# A minibinder meets a C_GCAxxG_C_C family protein

Our target is a C_GCAxxG_C_C family protein from unclassified Chloroflexota.

Target sequence: MSEQASQRSLQLFRSGFFCAESVLLAIAESQGIQSNLIPRIATGFCSGISRNGGMCGAVSGGIMGIGLVAGRNSPSESLEPTFTLAQKLINAFEEQYGSVNCRQLIGCDLATESGQRYFMENNLMKHCLQYAEGATRLAISLIDGRSSG

Starting binder sequence: GERERRRRDRRRRANDLRMRIHEAEYNRDYLRDHVRELRAQIRGKGKEQKRPLTPAEKARNREEIEISKELYRMVKALRRALLARLRAVLAEP

The two are predicted to dock like this:
């Protein structure tokens, strides 16, 4: 399941979706979830939250994907199922890749023309593809692990 | 003023399109090279290949080739659309 979903996130990314969109949509598909709000709710999280140096879109997409199965629709429900899985995703991603921050991961500031040029000239998108694959695999493993625990 | 605001907006929109075009080009080039490598492996001539593929491995490569070819067509069409949009933005007064 996690390998198939991670390959799907790469296919979606290569078709023109971006990091958060690709990860969220791949997770949703793996869980049999369809909605006209997916992947559109993830668009603003792509590229370090709209090229603003924020959280890596692959991580944000993974957290949203976890939310599809562990999130709540009422304030009376517990936050802990979602918070626990999201914290594990963030920690595992940071351990594996060194950061959860887009700017730190790619080494340039996408908010600037020079940073955008640096990103393109150095083919840094290859790292974003690795992050999307990794975040999808981690999120699915965590989702599957909750049902086996 | 208004003229300077329009120039900044046009530049911002053009830069967004240039980023998207370069990303499409990266994916196009990757997919082309990926198909070439998968075909080479079927022929026993893959990069770092040490033995011929088994029939099951060849079938897996052929399936991946078809998926990659479809994605390649999609990303080429996206690139063409983005180039047309960039030309329109650059032609604004």
């Amino acid at each position: 399941m996690s390998e198939q979903a991670s390959q799907r996130s790469l296919q979606l990314f290569r078709s023109g979706f971006f990091c958060a969109e690709s990860v969220l949509l791949a997770i949703a598909e793996s869980q049999g979830i369809q909605s006209n709000l997916i992947p559109r709710i993830a668009t603003g999280f792509c590229s370090g939250i709209s090229r603003n140096g924020g959280m890596c879109g692959a991580v944000s997409g993974g957290i949203m994907g976890i939310g599809l199965v562990a999130g709540r629709n009422s304030p009376s429900e517990s936050l802990e199922p979602t918070f626990t899985l999201a914290q594990k995703l963030i920690n595992a991603f940071e351990e594996q890749y060194g950061s959860v921050n887009c700017r730190q991961l790619i080494g340039c500031d996408l908010a600037t023309e020079s940073g955008q040029r640096y990103f393109m000239e150095n083919n840094l998108m290859k790292h974003c593809l690795q992050y999307a694959e990794g975040a999808t695999r981690l999120a699915i493993s965590l989702i599957d692990g909750r049902s086996s625990g | 003023g208004e003229r300077e605001r329009r120039r900044r907006d046009r530049r911002r929109r053009a830069n967004d399109l240039r980023m998207r075009i370069h990303e499409a080009e990266y994916n196009r080039d990757y997919l082309r090279d990926h198909v070439r490598e998968l075909r080479a492996q079927i022929r026993g001539k893959g990069k770092e290949q040490k033995r011929p593929l088994t029939p099951a491995e060849k079938a897996r490569n052929r399936e991946e080739i078809e998926i990659s070819k479809e994605l390649y067509r999609m990303v080429k069409a996206l690139r063409r659309a983005l180039l047309a949009r960039l030309r329109a933005v650059l032609a604004e007064p």

However plausible they look, all the structures and binding effects here are predictions, not measurements.

## 1. E23K

We begin with the starting binder as our template. Glu23, on its first helix, rests against the target's Phe18 and Met125. The E23K mutant, modelled with the target, appears to be a far stronger binder.

Lysine keeps those neighbours, reaches target Phe13 and Gly16, and hydrogen-bonds to the backbone of Phe13 and Phe17. Binder Asn27 also gains a hydrogen bond to target Arg14. Backbone carbonyls probably explain the preference: lysine can donate hydrogen bonds to them, and a charged glutamate cannot. This mutant becomes the template.

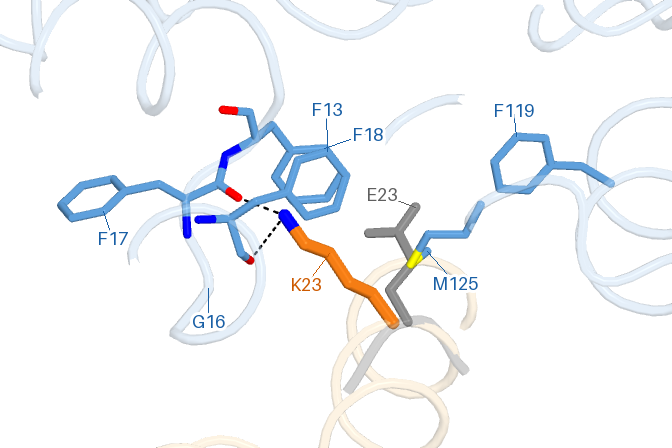
E23K beside target Phe13, Gly16, Phe17, Phe18 and Met125, with the old side chain gray, the new one orange and target residues blue. The close-ups each come from a single predicted structure, whose polar contacts are dashed; some don't hold up in repeat predictions, and the text doesn't count them.

## 2. L71Y

On the binder's second helix, Leu71 lies against target Gln11 and Ser15. If we make the change L71Y, the complex is predicted to form much less readily.

Yet tyrosine keeps both contacts and adds a hydrogen bond to target Arg8, while binder Asn27 shifts its bonding to the backbone of target Phe13 and Arg14. The contacts don't explain the loss; perhaps the ring is too bulky here. We keep the template.

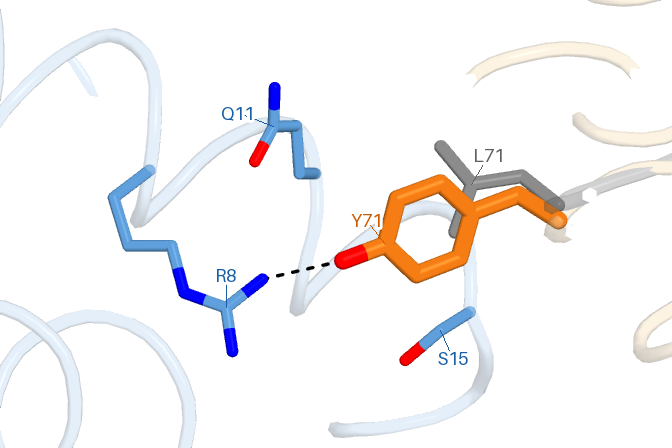
L71Y with target Arg8, Gln11 and Ser15.

## 3. Y26F

Back on the first helix, Tyr26 touches target Asn123 and Met125. With Y26F introduced, predicted affinity falls.

Phenylalanine contacts Met125, Lys126 and Leu129 but leaves Asn123. Binder Lys23 also loses touch with target Gly16, and binder Asn27 loses its bond to Arg14. The hydroxyl may help seat the ring at this partly polar edge. Tyrosine stays.

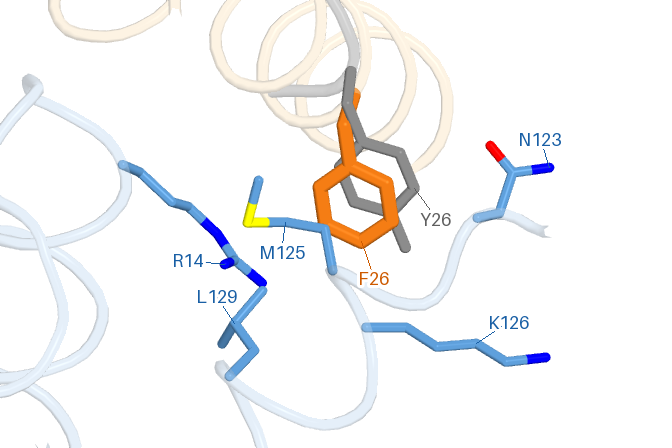
Y26F with target Asn123, Met125, Lys126 and Leu129.

## 4. Y30G

One turn along, binder Tyr30 leans on target Arg14. For the change Y30G, the computed verdict is roughly neutral for binding.

Glycine makes no lasting contact, but binder Leu31 now meets Arg14, and binder Asn27 switches to the backbone of target Phe13 and Arg14. Either the ring contributes little or its neighbours compensate. The template stands.

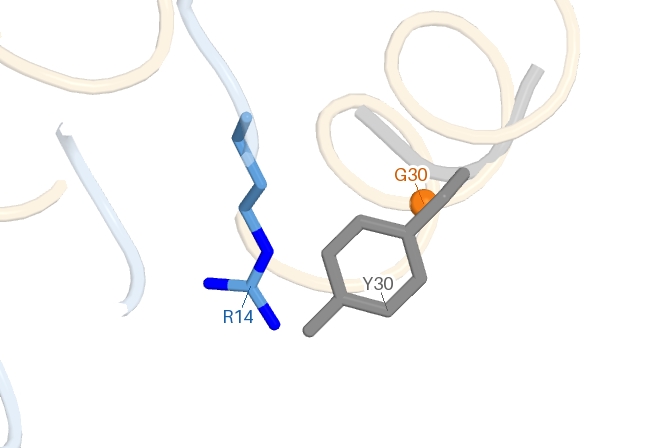
Y30G with target Arg14.

## 5. E64L

Glu64, on the binder's second helix, only grazes target Gln11. The predicted outcome of E64L is essentially no change in engagement of the target.

Leucine just brushes target Gln7 instead. In this template, we seem to be trading one marginal contact for another, and we keep glutamate.

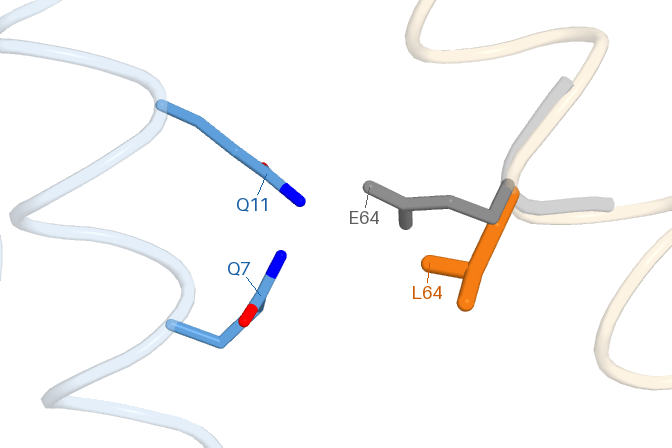
E64L with target Gln7 and Gln11.

## 6. L31Y

Leu31, on the binder's first helix, is only just within reach of target Arg14. With L31Y, the modelled binder grips about as well as before.

Tyrosine lies more fully against Arg14, but binder Leu71 loses contact with target Ser15. The two effects may cancel, and the template is unchanged.

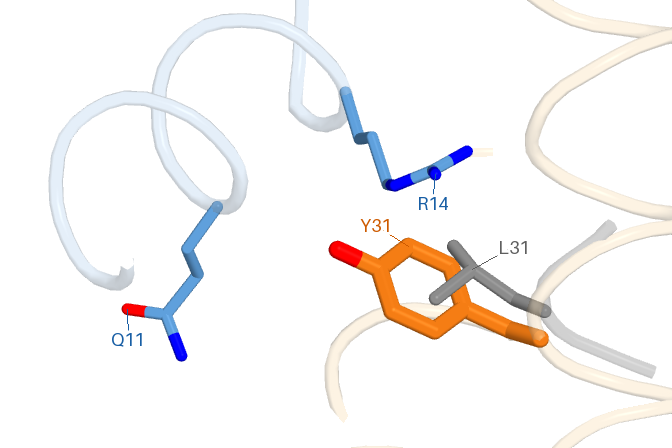
L31Y with target Gln11 and Arg14.

## 7. Y26I

We return to binder Tyr26 and its target neighbours, Asn123 and Met125. The Y26I mutant looks like a far weaker binder in the model.

Isoleucine retains only Met125, and binder Lys23 again loses target Gly16. Taken with phenylalanine, this suggests that the long, flat ring matters as well as the hydroxyl. A short, branched side chain probably cannot cover the same surface. We keep Tyr26.

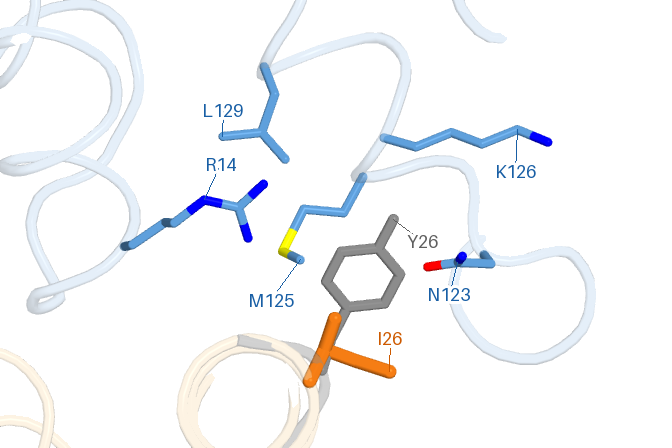
Y26I with target Asn123, Met125, Lys126 and Leu129.

## 8. N15H

Earlier in the first helix, Asn15 sits against target Glu113 and hydrogen-bonds to it. Make the change N15H, and we expect the complex to form far less readily.

Histidine still touches Glu113, but that bond is gone. Farther off, binder Lys23 trades its packing against target Gly16 for a backbone hydrogen bond. The likely cost is at Glu113, where a rigid ring may fail to place a donor as the small amide does. Asparagine stays.

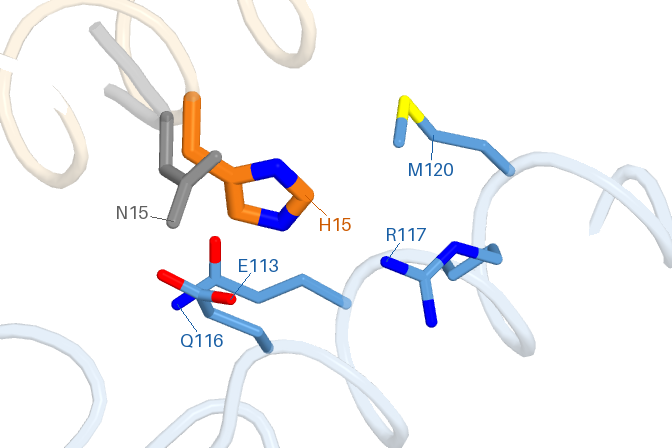
N15H with target Glu113, Gln116, Arg117 and Met120.

## 9. I67S

On the second helix, Ile67 rests against target Gln11. With I67S introduced, computed affinity holds about steady.

Serine has no persistent partner, while binder Leu71 picks up target Arg14. The isoleucine contact therefore seems dispensable here, and we continue with the same template.

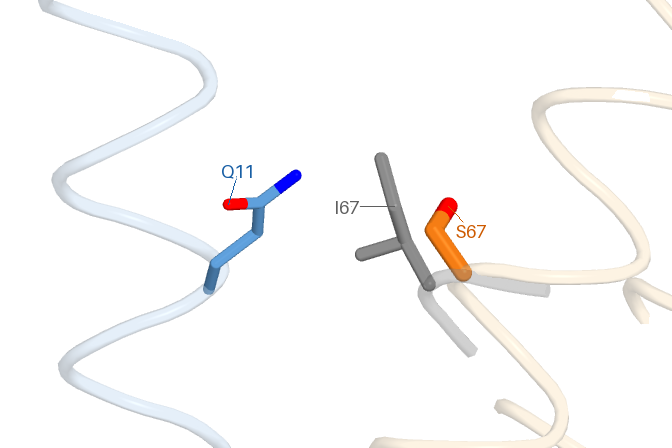
I67S with target Gln11.

## 10. V75A

Two turns farther along, binder Val75 makes only a glancing contact with target Arg14. The computed verdict on V75A is strongly destabilizing for binding.

Alanine loses that contact, and binder Asn27 moves its hydrogen bond to the Arg14 backbone. So little rearrangement hardly explains so large a loss. Valine might support the binder's own helix packing, but that is conjecture. We retain it.

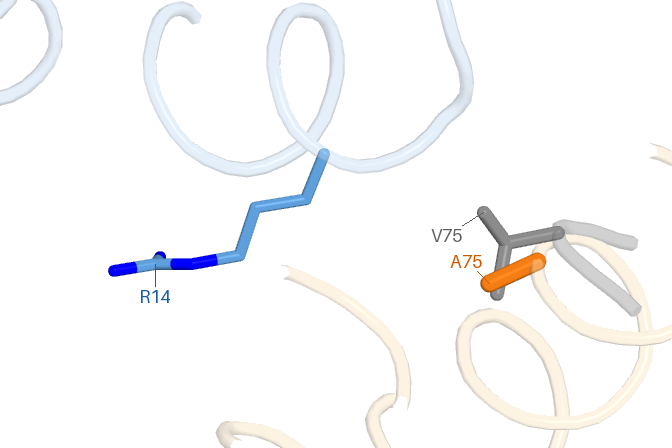
V75A with target Arg14.

## 11. Y30D

Consider again binder Tyr30, lying against target Arg14. The predicted outcome of Y30D is an improvement in engagement.

Aspartate forms a salt bridge with Arg14. Elsewhere, binder Met19 gains target Arg51, binder His22 gains target Phe119, and binder Asn27 exchanges its Arg14 bond for the Phe13 backbone. Binder Arg20 leaves target Phe18. Since simply removing the ring made little difference, the benefit probably comes from a well-placed negative charge. This mutant is our new template.

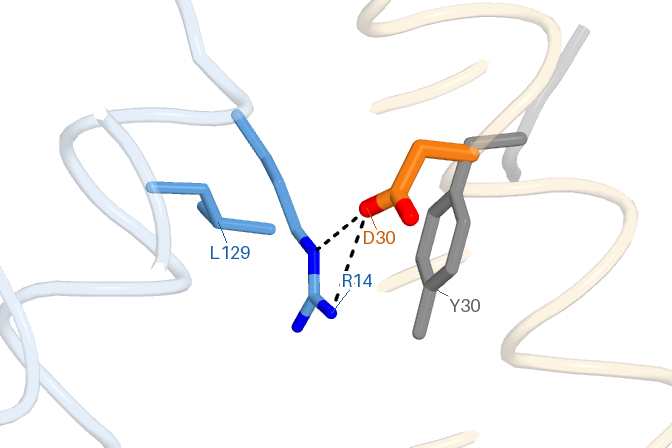
Y30D with target Arg14 and Leu129.

## 12. D30E

Binder Asp30 now pairs with target Arg14. With D30E, the binder is predicted to grip less well.

Glutamate keeps the salt bridge and also lies against Arg14 and target Leu129, so lost contacts are not the explanation. The longer side chain may pair less neatly, or cost more to hold still. Aspartate remains.

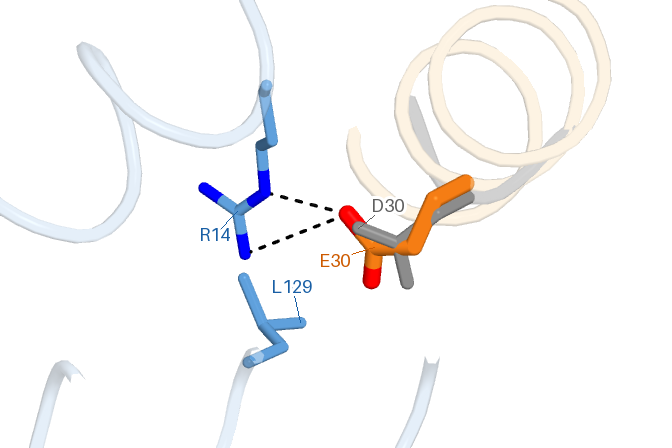
D30E with target Arg14 and Leu129.

## 13. E64Q

In the current template, binder Glu64 nestles against target Gln11 and hydrogen-bonds to both Gln7 and Gln11. The E64Q mutant, as modelled, seems a weaker binder.

Glutamine merely skims Gln7. A carboxylate may be the better acceptor for these amides. Leucine was tolerated earlier, but glutamate was then hardly engaged, so its value apparently depends on the template. We keep it.

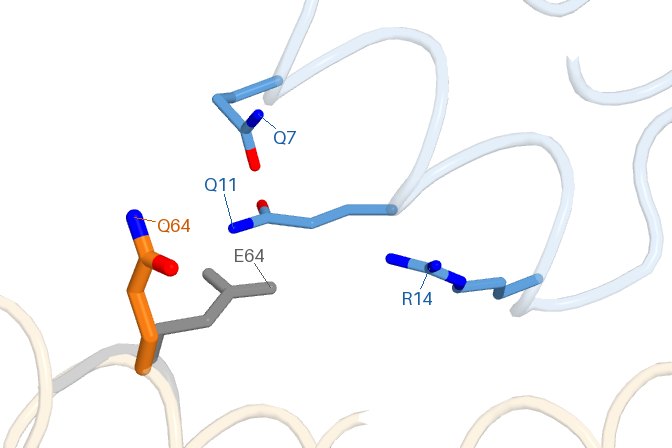
E64Q with target Gln7, Gln11 and Arg14.

## 14. L71N

We come back to binder Leu71, against target Gln11 and Ser15. If it undergoes L71N, the complex is predicted to form more readily.

Asparagine keeps Ser15 and hydrogen-bonds to the Gln11 backbone. The gain comes even though binder Lys23 leaves target Gly16 and binder Tyr26 leaves target Asn123. A compact amide seems to suit this polar surface better than leucine or bulky tyrosine. This mutant becomes the template.

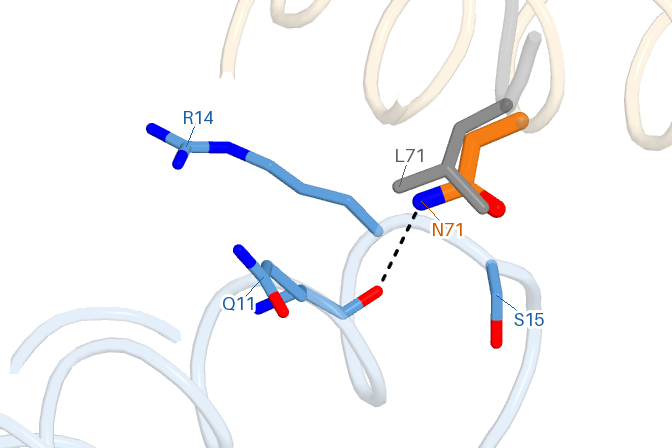
L71N with target Gln11, Arg14 and Ser15.

## 15. N71D

Binder Asn71 touches target Ser15 and bonds to the Gln11 backbone. With N71D introduced, predicted affinity drops.

Aspartate keeps Ser15 but loses the backbone bond, presumably because it has no donor to offer the carbonyl. Binder His34 also loses a hydrogen bond to target Arg14, and binder Ile67 leaves Gln11. We keep asparagine.

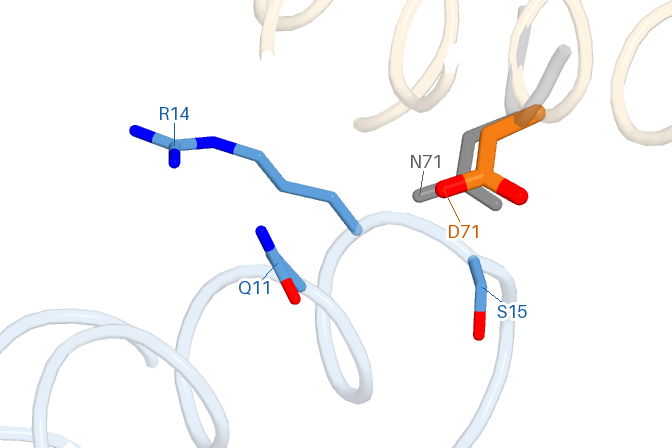
N71D with target Gln11, Arg14 and Ser15.

## What this target wants

Our best design carries E23K, Y30D and L71N. It is predicted to bind far better than the starting binder, with a confidently modelled interface.

Final binder sequence: GERERRRRDRRRRANDLRMRIHKAEYNRDDLRDHVRELRAQIRGKGKEQKRPLTPAEKARNREEIEISKENYRMVKALRRALLARLRAVLAEP

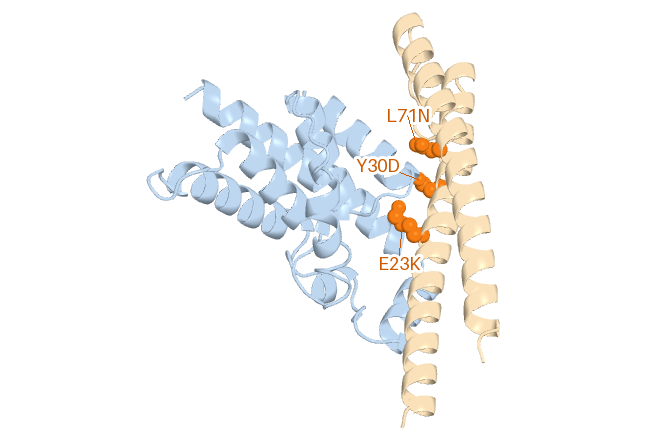
The final complex, with the target pale blue, the binder pale orange and the changed side chains as orange spheres.

On the binder's first helix, the predictions favor lysine at 23 for the target's Phe13 and Phe17 backbone, and tyrosine at 26 against Met125. They favor a short acid at 30 for target Arg14, and asparagine at 15 beside target Glu113. Binder Arg11 and Asp16 form salt bridges with target Glu113 and Arg51, while binder Met19 and His22 cover target Phe119 and Met120, though none of these binder positions was varied.

On the second helix, the predictions favor glutamate at 64 and a small amide donor at 71, both facing target Gln11, along with valine at 75. Positions 31 and 67 tolerated the changes tried.

They argue against a ring at 15 or 71, an acid at 23 or 71, and trimming the side chain at 26 or 75. Even the close substitutes, glutamate at 30 and glutamine at 64, fare worse. Above all, the predictions favor polar groups of the right kind and reach, since extra contact alone does not reliably help.